# Substitutions in a nanobody modeled against a Rickettsiales acylphosphatase

The surface that the nanobody covers centers on a glycine-rich loop and the helix following it, in an acylphosphatase from unclassified Rickettsiales. A pair of phenylalanines lies on one side, and a polar turn and the end of the chain lie on the other.

Target sequence: MIRKRRNLKCTIFGKVQGVGFRAWVRKNAIKKNIYGWVMNNENGTVELEANGNDYELEGFLDDLKKGSFFSTVKKVEYKYIKFRKLDNFKIVTN

Starting nanobody (VHH): QVQLVESGGGLVQPGGSLRLSCAASGFTFSKYAGYWVRQAPGKGPEWLSHMSDDGSETKYTDSVKGRFTISRDNAKNTLYLQMNSLKPDDTAVYYCVADGPGPNGLIYWGQGTQVTVSS

Here is the predicted structure of the unmutated complex.
């Protein structure tokens, strides 16, 4: 059975910058075979794009909503977007 | 050149104590939250403790709460981990980590220091 891959764009609100959250996100993404990137936004949110199959992405979304031990996730806004190939999951900085 | 350099690891008997130090250089450590992370052989990294940039907030995982104490001296750009009542399960490489806020915030890791708890 071939699982089709989809792209997910998320914005994560809460105490999510300067708390190890981006590193935690990358580790979870790699474990679930998710490709993409994560970055800190100017407004204090964390933004990411993730590519995976439906099962992988659902698990990843659940992880994001719980957050890492040292973070506080108040809200995860997400939408599925047009498929595009993404590289191995990386942390992006300016 | 940015560095985080851990020291103070070693071999200790169960019930013993160690104090780890993490010296930061090449960036303004006083603007970064500090973390201690350990990794035992064959296991994933475990984030143990957090201290805010000004030292006003601390957190610990349940496995170390009451035994380990994180502290910092921003005048010396140094983060510490006092480890008491050590157990064989505490055997790991211990890393100092700094994670910065904002789109320019970087994540810095030290090279790690080995802690071995064995009779």
């Amino acid at each position: 059975m071939i699982r089709k891959r989809r792209n997910l764009k998320c914005t994560i609100f809460g105490k999510v910058q300067g708390v190890g959250f981006r590193a935690w996100v990358r580790k979870n993404a790699i474990k679930k075979n998710i490709y993409g990137w994560v970055m800190n936004n100017e407004n204090g949110t964390v933004e990411l794009e993730a590519n995976g199959n439906d099962y992988e992405l659902e698990g990843f979304l659940d992880d994001l909503k719980k957050g890492s031990f040292f973070s506080t996730v108040k809200k995860v806004e997400y939408k599925y977007i047009k498929f595009r190939k993404l590289d191995n999951f990386k942390i992006v900085t300016n | 050149q940015v560095q985080l350099v851990e020291s103070g690891g070693g071999l200790v008997q169960p019930g013993g104590s160690l104090r780890l130090s993490c010296a930061a250089s090449g960036f303004t450590f006083s603007k970064y939250a500090g973390y201690w992370v350990r990794q035992a052989p064959g296991k994933g990294p475990e984030w143990l403790s957090h201290m805010s940039d000004d030292g006003s907030e601390t957190k610990y995982t349940d496995s170390v709460k009451g035994r380990f104490t994180i502290s910092r001296d921003n005048a010396k750009n140094t983060l510490y981990l006092q480890m008491n009542s050590l157990k064989p399960d505490d055997t790991a490489v211990y890393y100092c980590v700094a994670d910065g806020p904002g789109p320019n915030g970087l994540i810095y890791w030290g090279q790690g220091t080995q802690v071995t708890v064995s009779s």

Residues are numbered sequentially along each chain, not by an antibody scheme. All structures and binding outcomes here are computed predictions, not measurements. Each candidate carries substitutions in the nanobody and is compared with the incumbent, the best design so far. The first incumbent is the starting sequence, which has no reliably modeled position on the target.

## Candidate 1: Pro101Ser

Pro101Ser, in CDR3, leaves predicted binding essentially unchanged. Serine frees the backbone from proline's ring and adds a hydroxyl, but neither version docks convincingly. The starting sequence remains the incumbent.

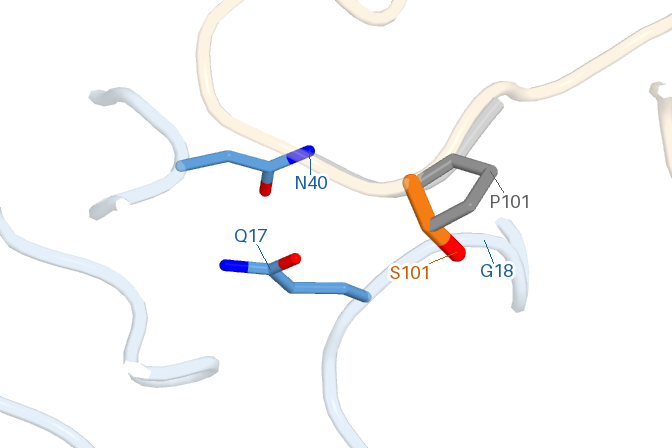
Pro101Ser beside target Gln17, Gly18 and Asn40, with the old side chain gray, the new one orange and target residues blue. These views use one predicted model apiece and draw its polar contacts as dashes; a bond that most other predictions lack is treated as absent in the text.

## Candidate 2: Asp99His and Asn104Gln

Together, Asp99His and Asn104Gln score below the incumbent and are discarded. CDR3 loses a negative charge, and one of its amides grows longer. The placement stays uncertain, and neither substitution can be blamed individually.

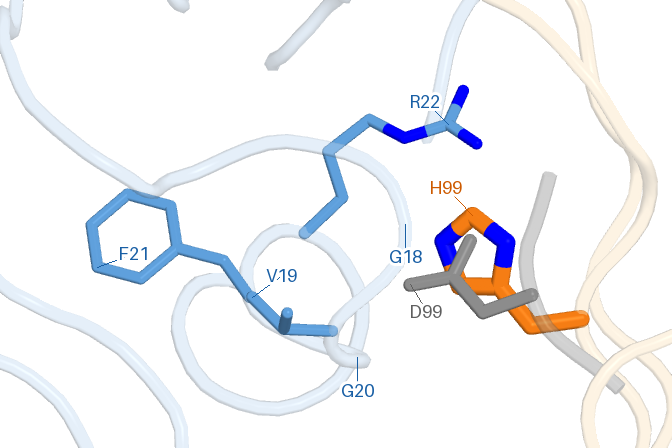
Asp99His near target residues Gly18 through Arg22.

## Candidate 3: Ile107Ala

Ile107Ala is disfavored by the calculation and is not kept. It trims a branched hydrophobic side chain in CDR3 to a methyl group, but there are no dependable contacts to explain the decline.

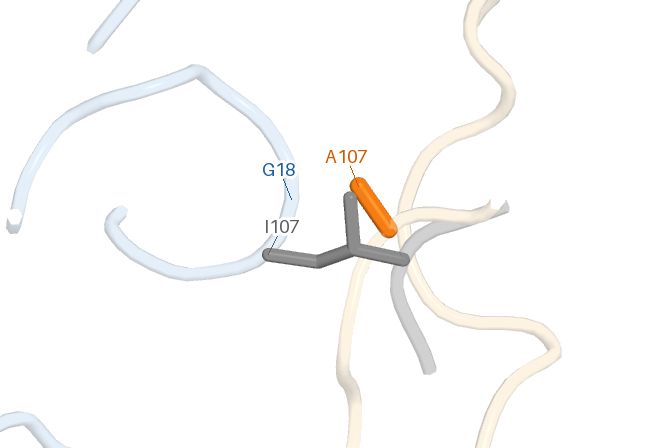
Ile107Ala near target Gly18, with the old binder laid onto the new pose.

## Candidate 4: His50Phe

His50Phe, in CDR2, is predicted to be harmless but no help, and is left behind. The side chain stays aromatic while losing its hydrogen-bonding nitrogens. With docking still unresolved, this says little about which ring suits the target.

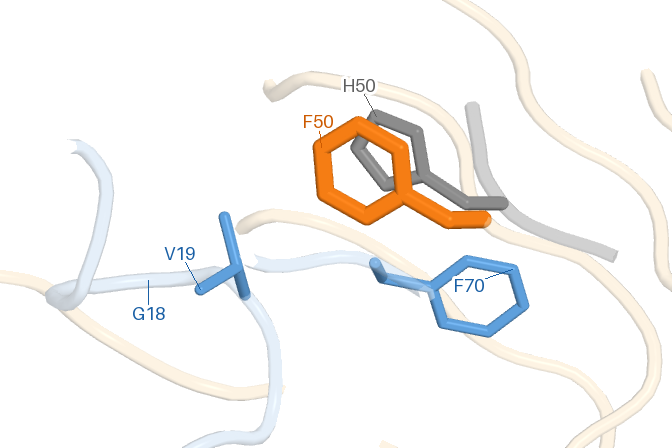
His50Phe with target Gly18, Val19 and Phe70.

## Candidate 5: Tyr35Val

Tyr35Val scores about level with the incumbent, which stays. Replacing this CDR1 phenol with a small aliphatic group does not settle the nanobody on the target.

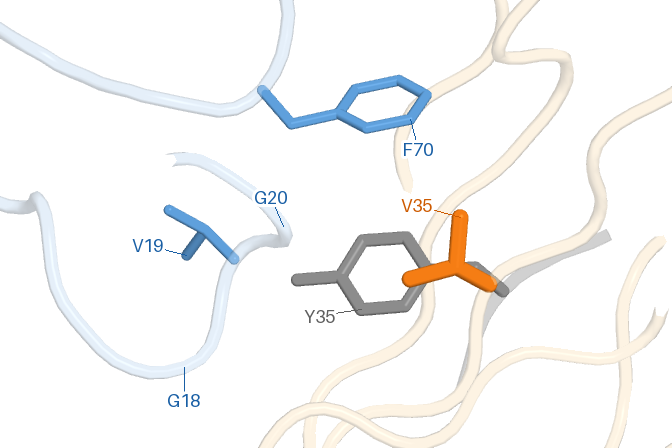
Tyr35Val beside target Gly18, Val19, Gly20 and Phe70.

## Candidate 6: Pro103His

Pro103His gives a poorer predicted binder and is dropped. It exchanges a rigid CDR3 residue for a larger polar one, though the models are too uncertain to reveal a cause.

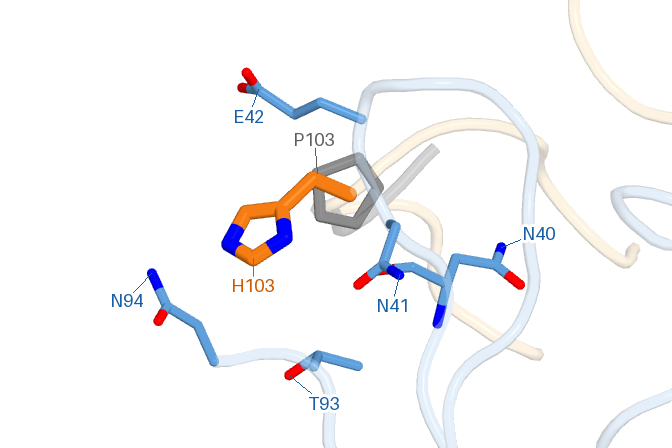
Pro103His near target Asn40, Asn41, Glu42, Thr93 and Asn94.

## Candidate 7: Pro103Leu and Ile107Tyr

With Pro103Leu and Ile107Tyr, predicted binding is reduced, so the starting sequence stands. Both enlarge CDR3 side chains. Their effects cannot be separated, and no trustworthy interface emerges.

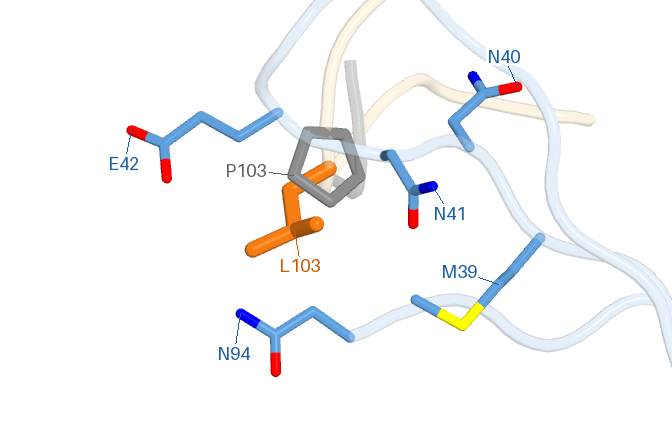
Pro103Leu near target Met39, Asn40, Asn41, Glu42 and Asn94.

## Candidate 8: Tyr35Phe

Tyr35Phe scores far above the starting sequence and becomes the incumbent. The nanobody now docks in a well-defined way, with its Phe35 against target Val19, Gly20 and Phe70. Only a hydroxyl has been removed. Since valine also lacks that group and brought no gain, the likely requirement is a nonpolar side chain large enough to span this patch.

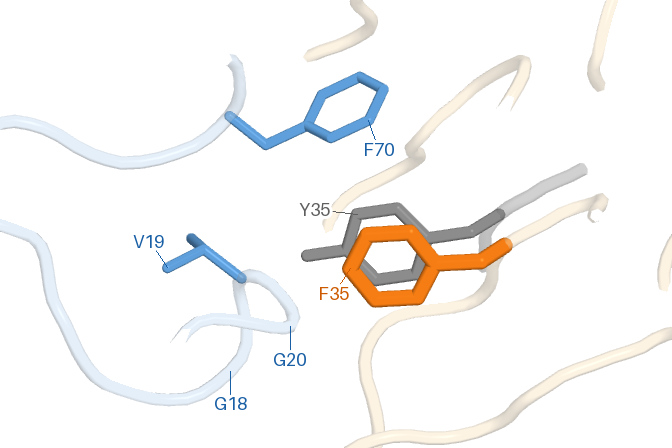
Tyr35Phe with target Gly18, Val19, Gly20 and Phe70.

## Candidate 9: Asp99Leu

Asp99Leu is predicted to be very harmful and is rejected. In the incumbent, Asp99 rests on target Gly18, hydrogen-bonds to the backbone of Val19 and Gly20, and forms a salt bridge with Arg22. With leucine, the defined docking is lost. Backbone NH groups next to an arginine make a natural site for an anion, so the carboxylate is probably an anchor. The earlier decline in the candidate containing His99 is consistent with this.

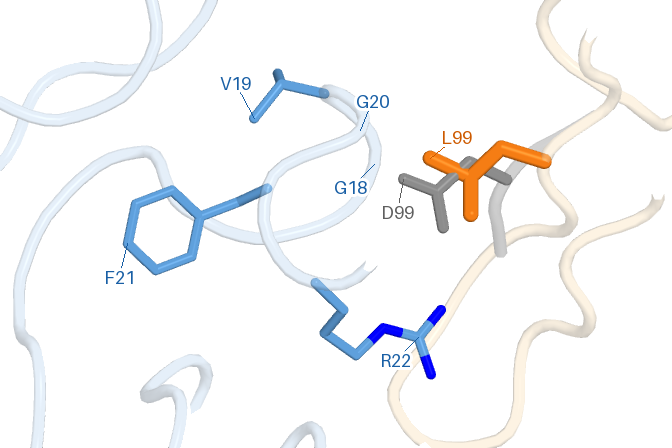
Asp99Leu beside target residues Gly18 through Arg22.

## Candidate 10: Ala33Leu

The calculation strongly disfavors Ala33Leu, and alanine is retained. This CDR1 methyl group sits against target Gly18, whereas the leucine variant cannot be placed reliably. A glycine lets a partner come very near its backbone, plausibly leaving no room for a larger side chain.

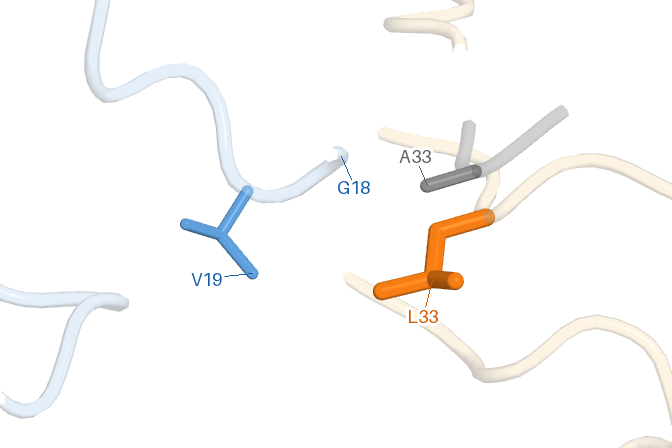
Ala33Leu next to target Gly18 and Val19.

## Candidate 11: Gly102Leu

Gly102Leu scores below the incumbent and is set aside. The backbone of Gly102, in CDR3, hydrogen-bonds to target Gln17 and Asn40, while leucine only grazes Gln17. The backbone bond between nanobody Pro103 and target Asn94 also disappears. New packing of nanobody Pro101 on target Gln17, and of Ile107 on target Ile91, does not compensate. The loop may need glycine's conformational freedom.

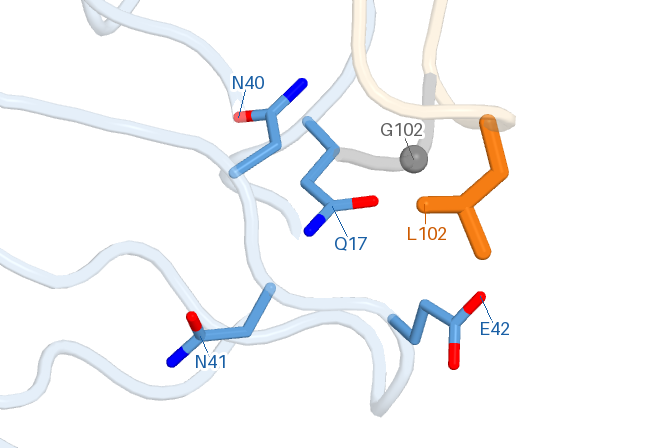
Gly102Leu with target Gln17, Asn40, Asn41 and Glu42.

## Candidate 12: His50Asn

Predicted binding falls sharply with His50Asn, so histidine stays. His50 hydrogen-bonds to the backbone of target Gly18 and lies against Phe70; asparagine keeps only the Phe70 contact. The shorter amide may be unable to reach both. Phenylalanine cannot make that bond either, but its neutral result came before there was a defined interface to lose.

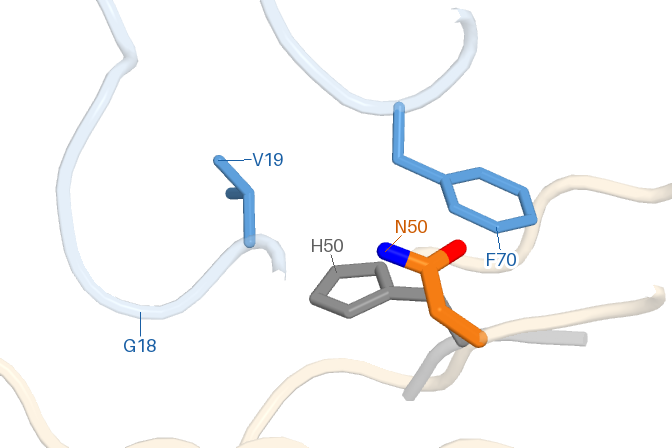
His50Asn beside target Gly18, Val19 and Phe70.

## Candidate 13: Pro103Thr

Pro103Thr is a poorer predicted binder and is not adopted. Pro103 contacts target Glu42 and Asn94 and shares a backbone hydrogen bond with the latter. Threonine keeps the packing and adds target Asn41, but loses the bond. Proline may hold the turn in a useful shape, which would also fit the declines in the histidine- and leucine-containing candidates.

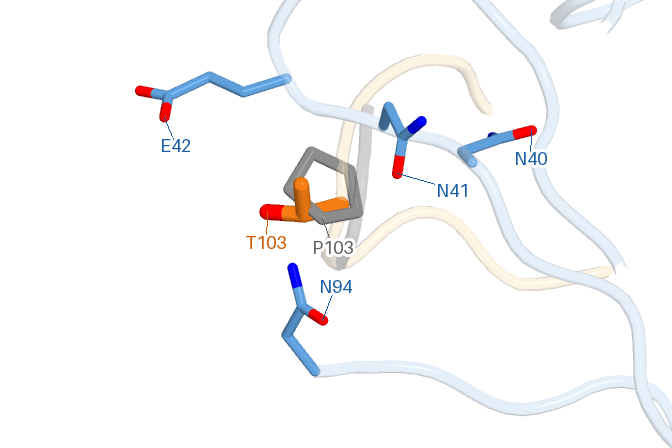
Pro103Thr near target Asn40, Asn41, Glu42 and Asn94.

## Candidate 14: Asn104Asp and Leu106Lys

Asn104Asp and Leu106Lys together greatly improve predicted binding, and both enter the incumbent. In CDR3, Asn104 only brushed target Asn94, whereas Asp104 hydrogen-bonds to it. Leu106 lay against target Thr93; Lys106 hydrogen-bonds to Thr93 and to the backbone of Asn94. Nanobody Pro103 also gains contact with target Asn41.

Polar side chains appear to suit this region, and lysine could complement the terminal carboxylate if the target chain really ends at Asn94. This comparison cannot divide the credit between the substitutions.

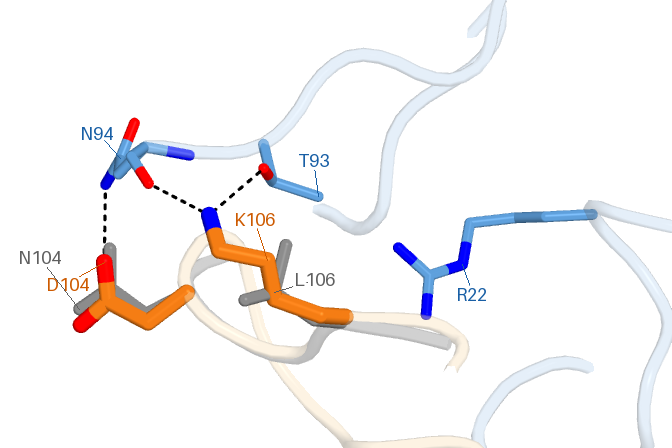
Leu106Lys and Asn104Asp with target Arg22, Thr93 and Asn94.

## Candidate 15: Phe35Tyr

The reversion Phe35Tyr scores far below the incumbent, and phenylalanine is kept. Tyrosine hydrogen-bonds to the backbone of target Gly18, Val19 and Gly20 and still contacts Val19 and Phe70, but no longer packs against Gly20. Nanobody Ala33 loses its contact with target Gly18, and His50 loses both its bond to Gly18 and its packing against Val19. The hydroxyl seems to intrude on a loop already well served by other nanobody residues.

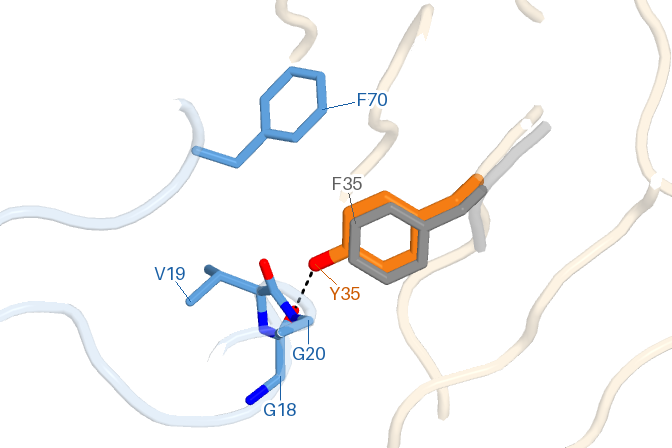
Phe35Tyr beside target Gly18, Val19, Gly20 and Phe70.

## Candidate 16: Asp104Gln

Asp104Gln leaves predicted binding about the same, and the incumbent keeps aspartate. Glutamine touches target Asn94 without hydrogen-bonding to it, and nanobody Lys106 loses its bond to that residue's backbone. Neither these bonds nor the negative charge appears essential. This hints that Lys106 mattered more in the earlier pair, although it is never tested alone.

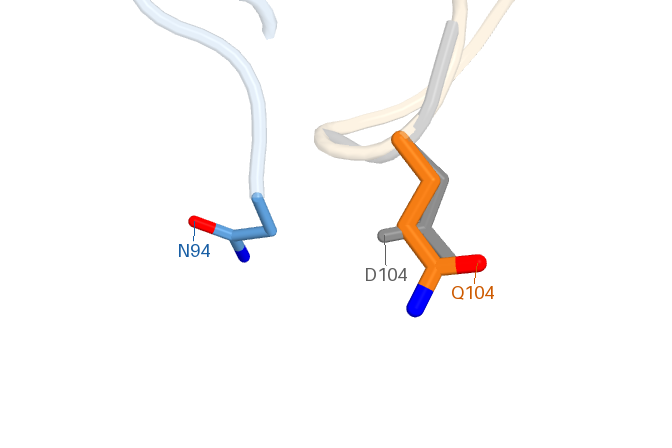
Asp104Gln next to target Asn94.

## Candidate 17: Pro101Tyr

Pro101Tyr is favored by the calculation and is carried forward. Proline made only glancing contact with target Gln17 and Asn40, while tyrosine lies against Gln17 and Gly18. A broad ring probably covers this edge of the loop better. Serine, tried in the undocked starting sequence, offered no such surface and gave no gain.

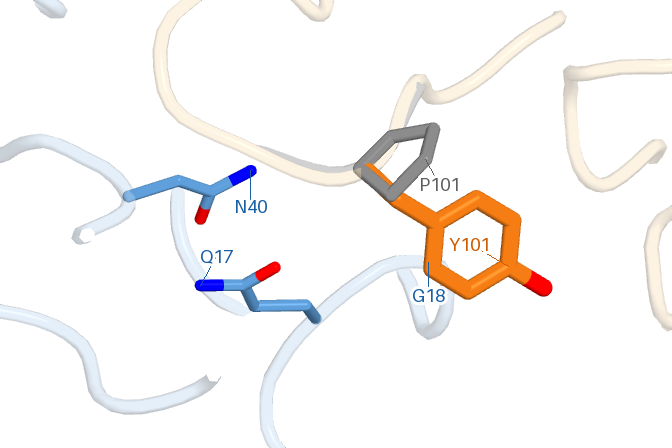
Pro101Tyr with target Gln17, Gly18 and Asn40.

## Candidate 18: Gly102Pro

Gly102Pro reduces predicted binding and is not retained. Proline contacts target Gln17, Asn40, Asn41 and Glu42, but glycine's backbone hydrogen bonds are gone. Neighboring Pro103 loses its packing on target Asn41 and Glu42 and its backbone bond to Asn94. Nanobody Trp47 and Ile107 gain contacts with target Phe70 and Ile91, respectively. As with leucine, added packing apparently cannot make up for disturbed backbone bonding.

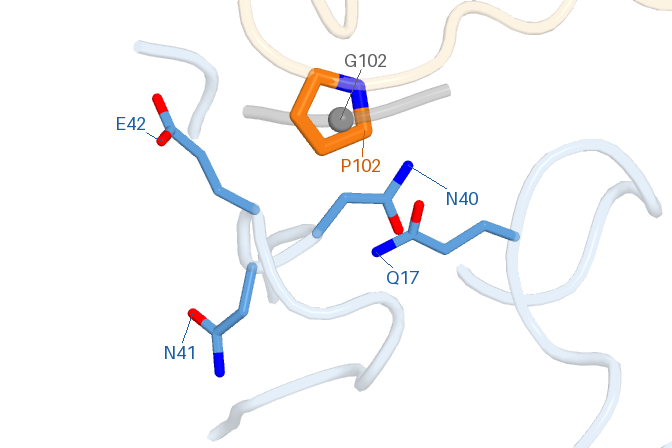
Gly102Pro near target Gln17, Asn40, Asn41 and Glu42.

## Candidate 19: Phe35Tyr

Phe35Tyr, now alongside Tyr101, is predicted to be harmful, though less so than before, and the incumbent stands. Tyr35 keeps phenylalanine's packing and again hydrogen-bonds to the backbone of target Gly18, Val19 and Gly20. This time nanobody Lys59 loses its packing on target Phe69 and its bond to that residue's backbone. The lost contacts differ between the reversions, but both suggest that accommodating the hydroxyl disturbs other parts of the interface.

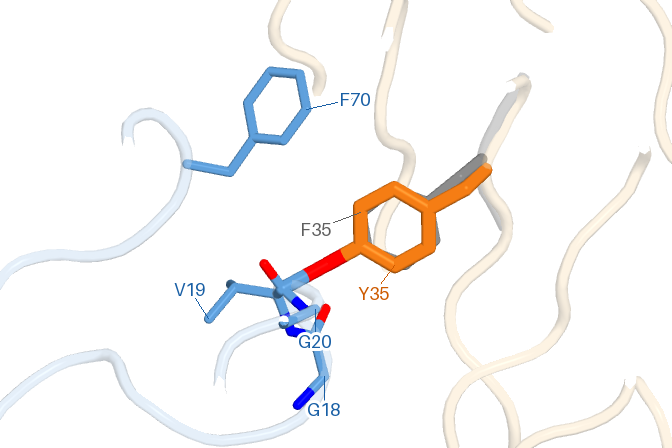
Phe35Tyr among target Gly18, Val19, Gly20 and Phe70.

## The final design

Candidate 17 is the best design, carrying Tyr35Phe, Pro101Tyr, Asn104Asp and Leu106Lys. It scores far above the starting sequence and has a confidently modeled interface.

Final nanobody: QVQLVESGGGLVQPGGSLRLSCAASGFTFSKYAGFWVRQAPGKGPEWLSHMSDDGSETKYTDSVKGRFTISRDNAKNTLYLQMNSLKPDDTAVYYCVADGYGPDGKIYWGQGTQVTVSS

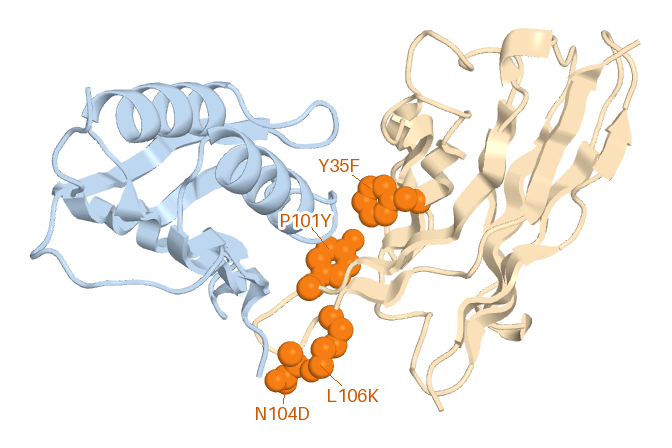
The whole final complex, with the target pale blue, the nanobody pale orange and side chains that differ from the start as orange spheres.

## What the predictions favor for this target

The target's Gln17 to Arg22 segment and nearby Phe70 carry the core of the modeled interface. There the predictions favor a nanobody with a carboxylate at position 99, a nonpolar aromatic ring at 35, a small side chain at 33, and histidine at 50 to join hydrogen bonding with packing. Tyrosine at 101 covers the edge of the loop.

Toward target Asn40 and Asn94, they favor the nanobody's Gly102 and Pro103, apparently for backbone geometry, and polar residues at 104 and 106. Position 104 accepts aspartate or glutamine alongside Lys106. Other modeled contacts are not tested in a docked design: nanobody Glu57 pairs with target Lys15, Lys59 and Thr61 meet Phe69, Trp47 meets Ala23, and Ile107 lies against Arg22.

The calculations argue against a tyrosine hydroxyl at 35, bulk at 33, loss of the charge at 99, a shorter amide at 50, and trading the backbone hydrogen bonds of 102 and 103 for extra packing.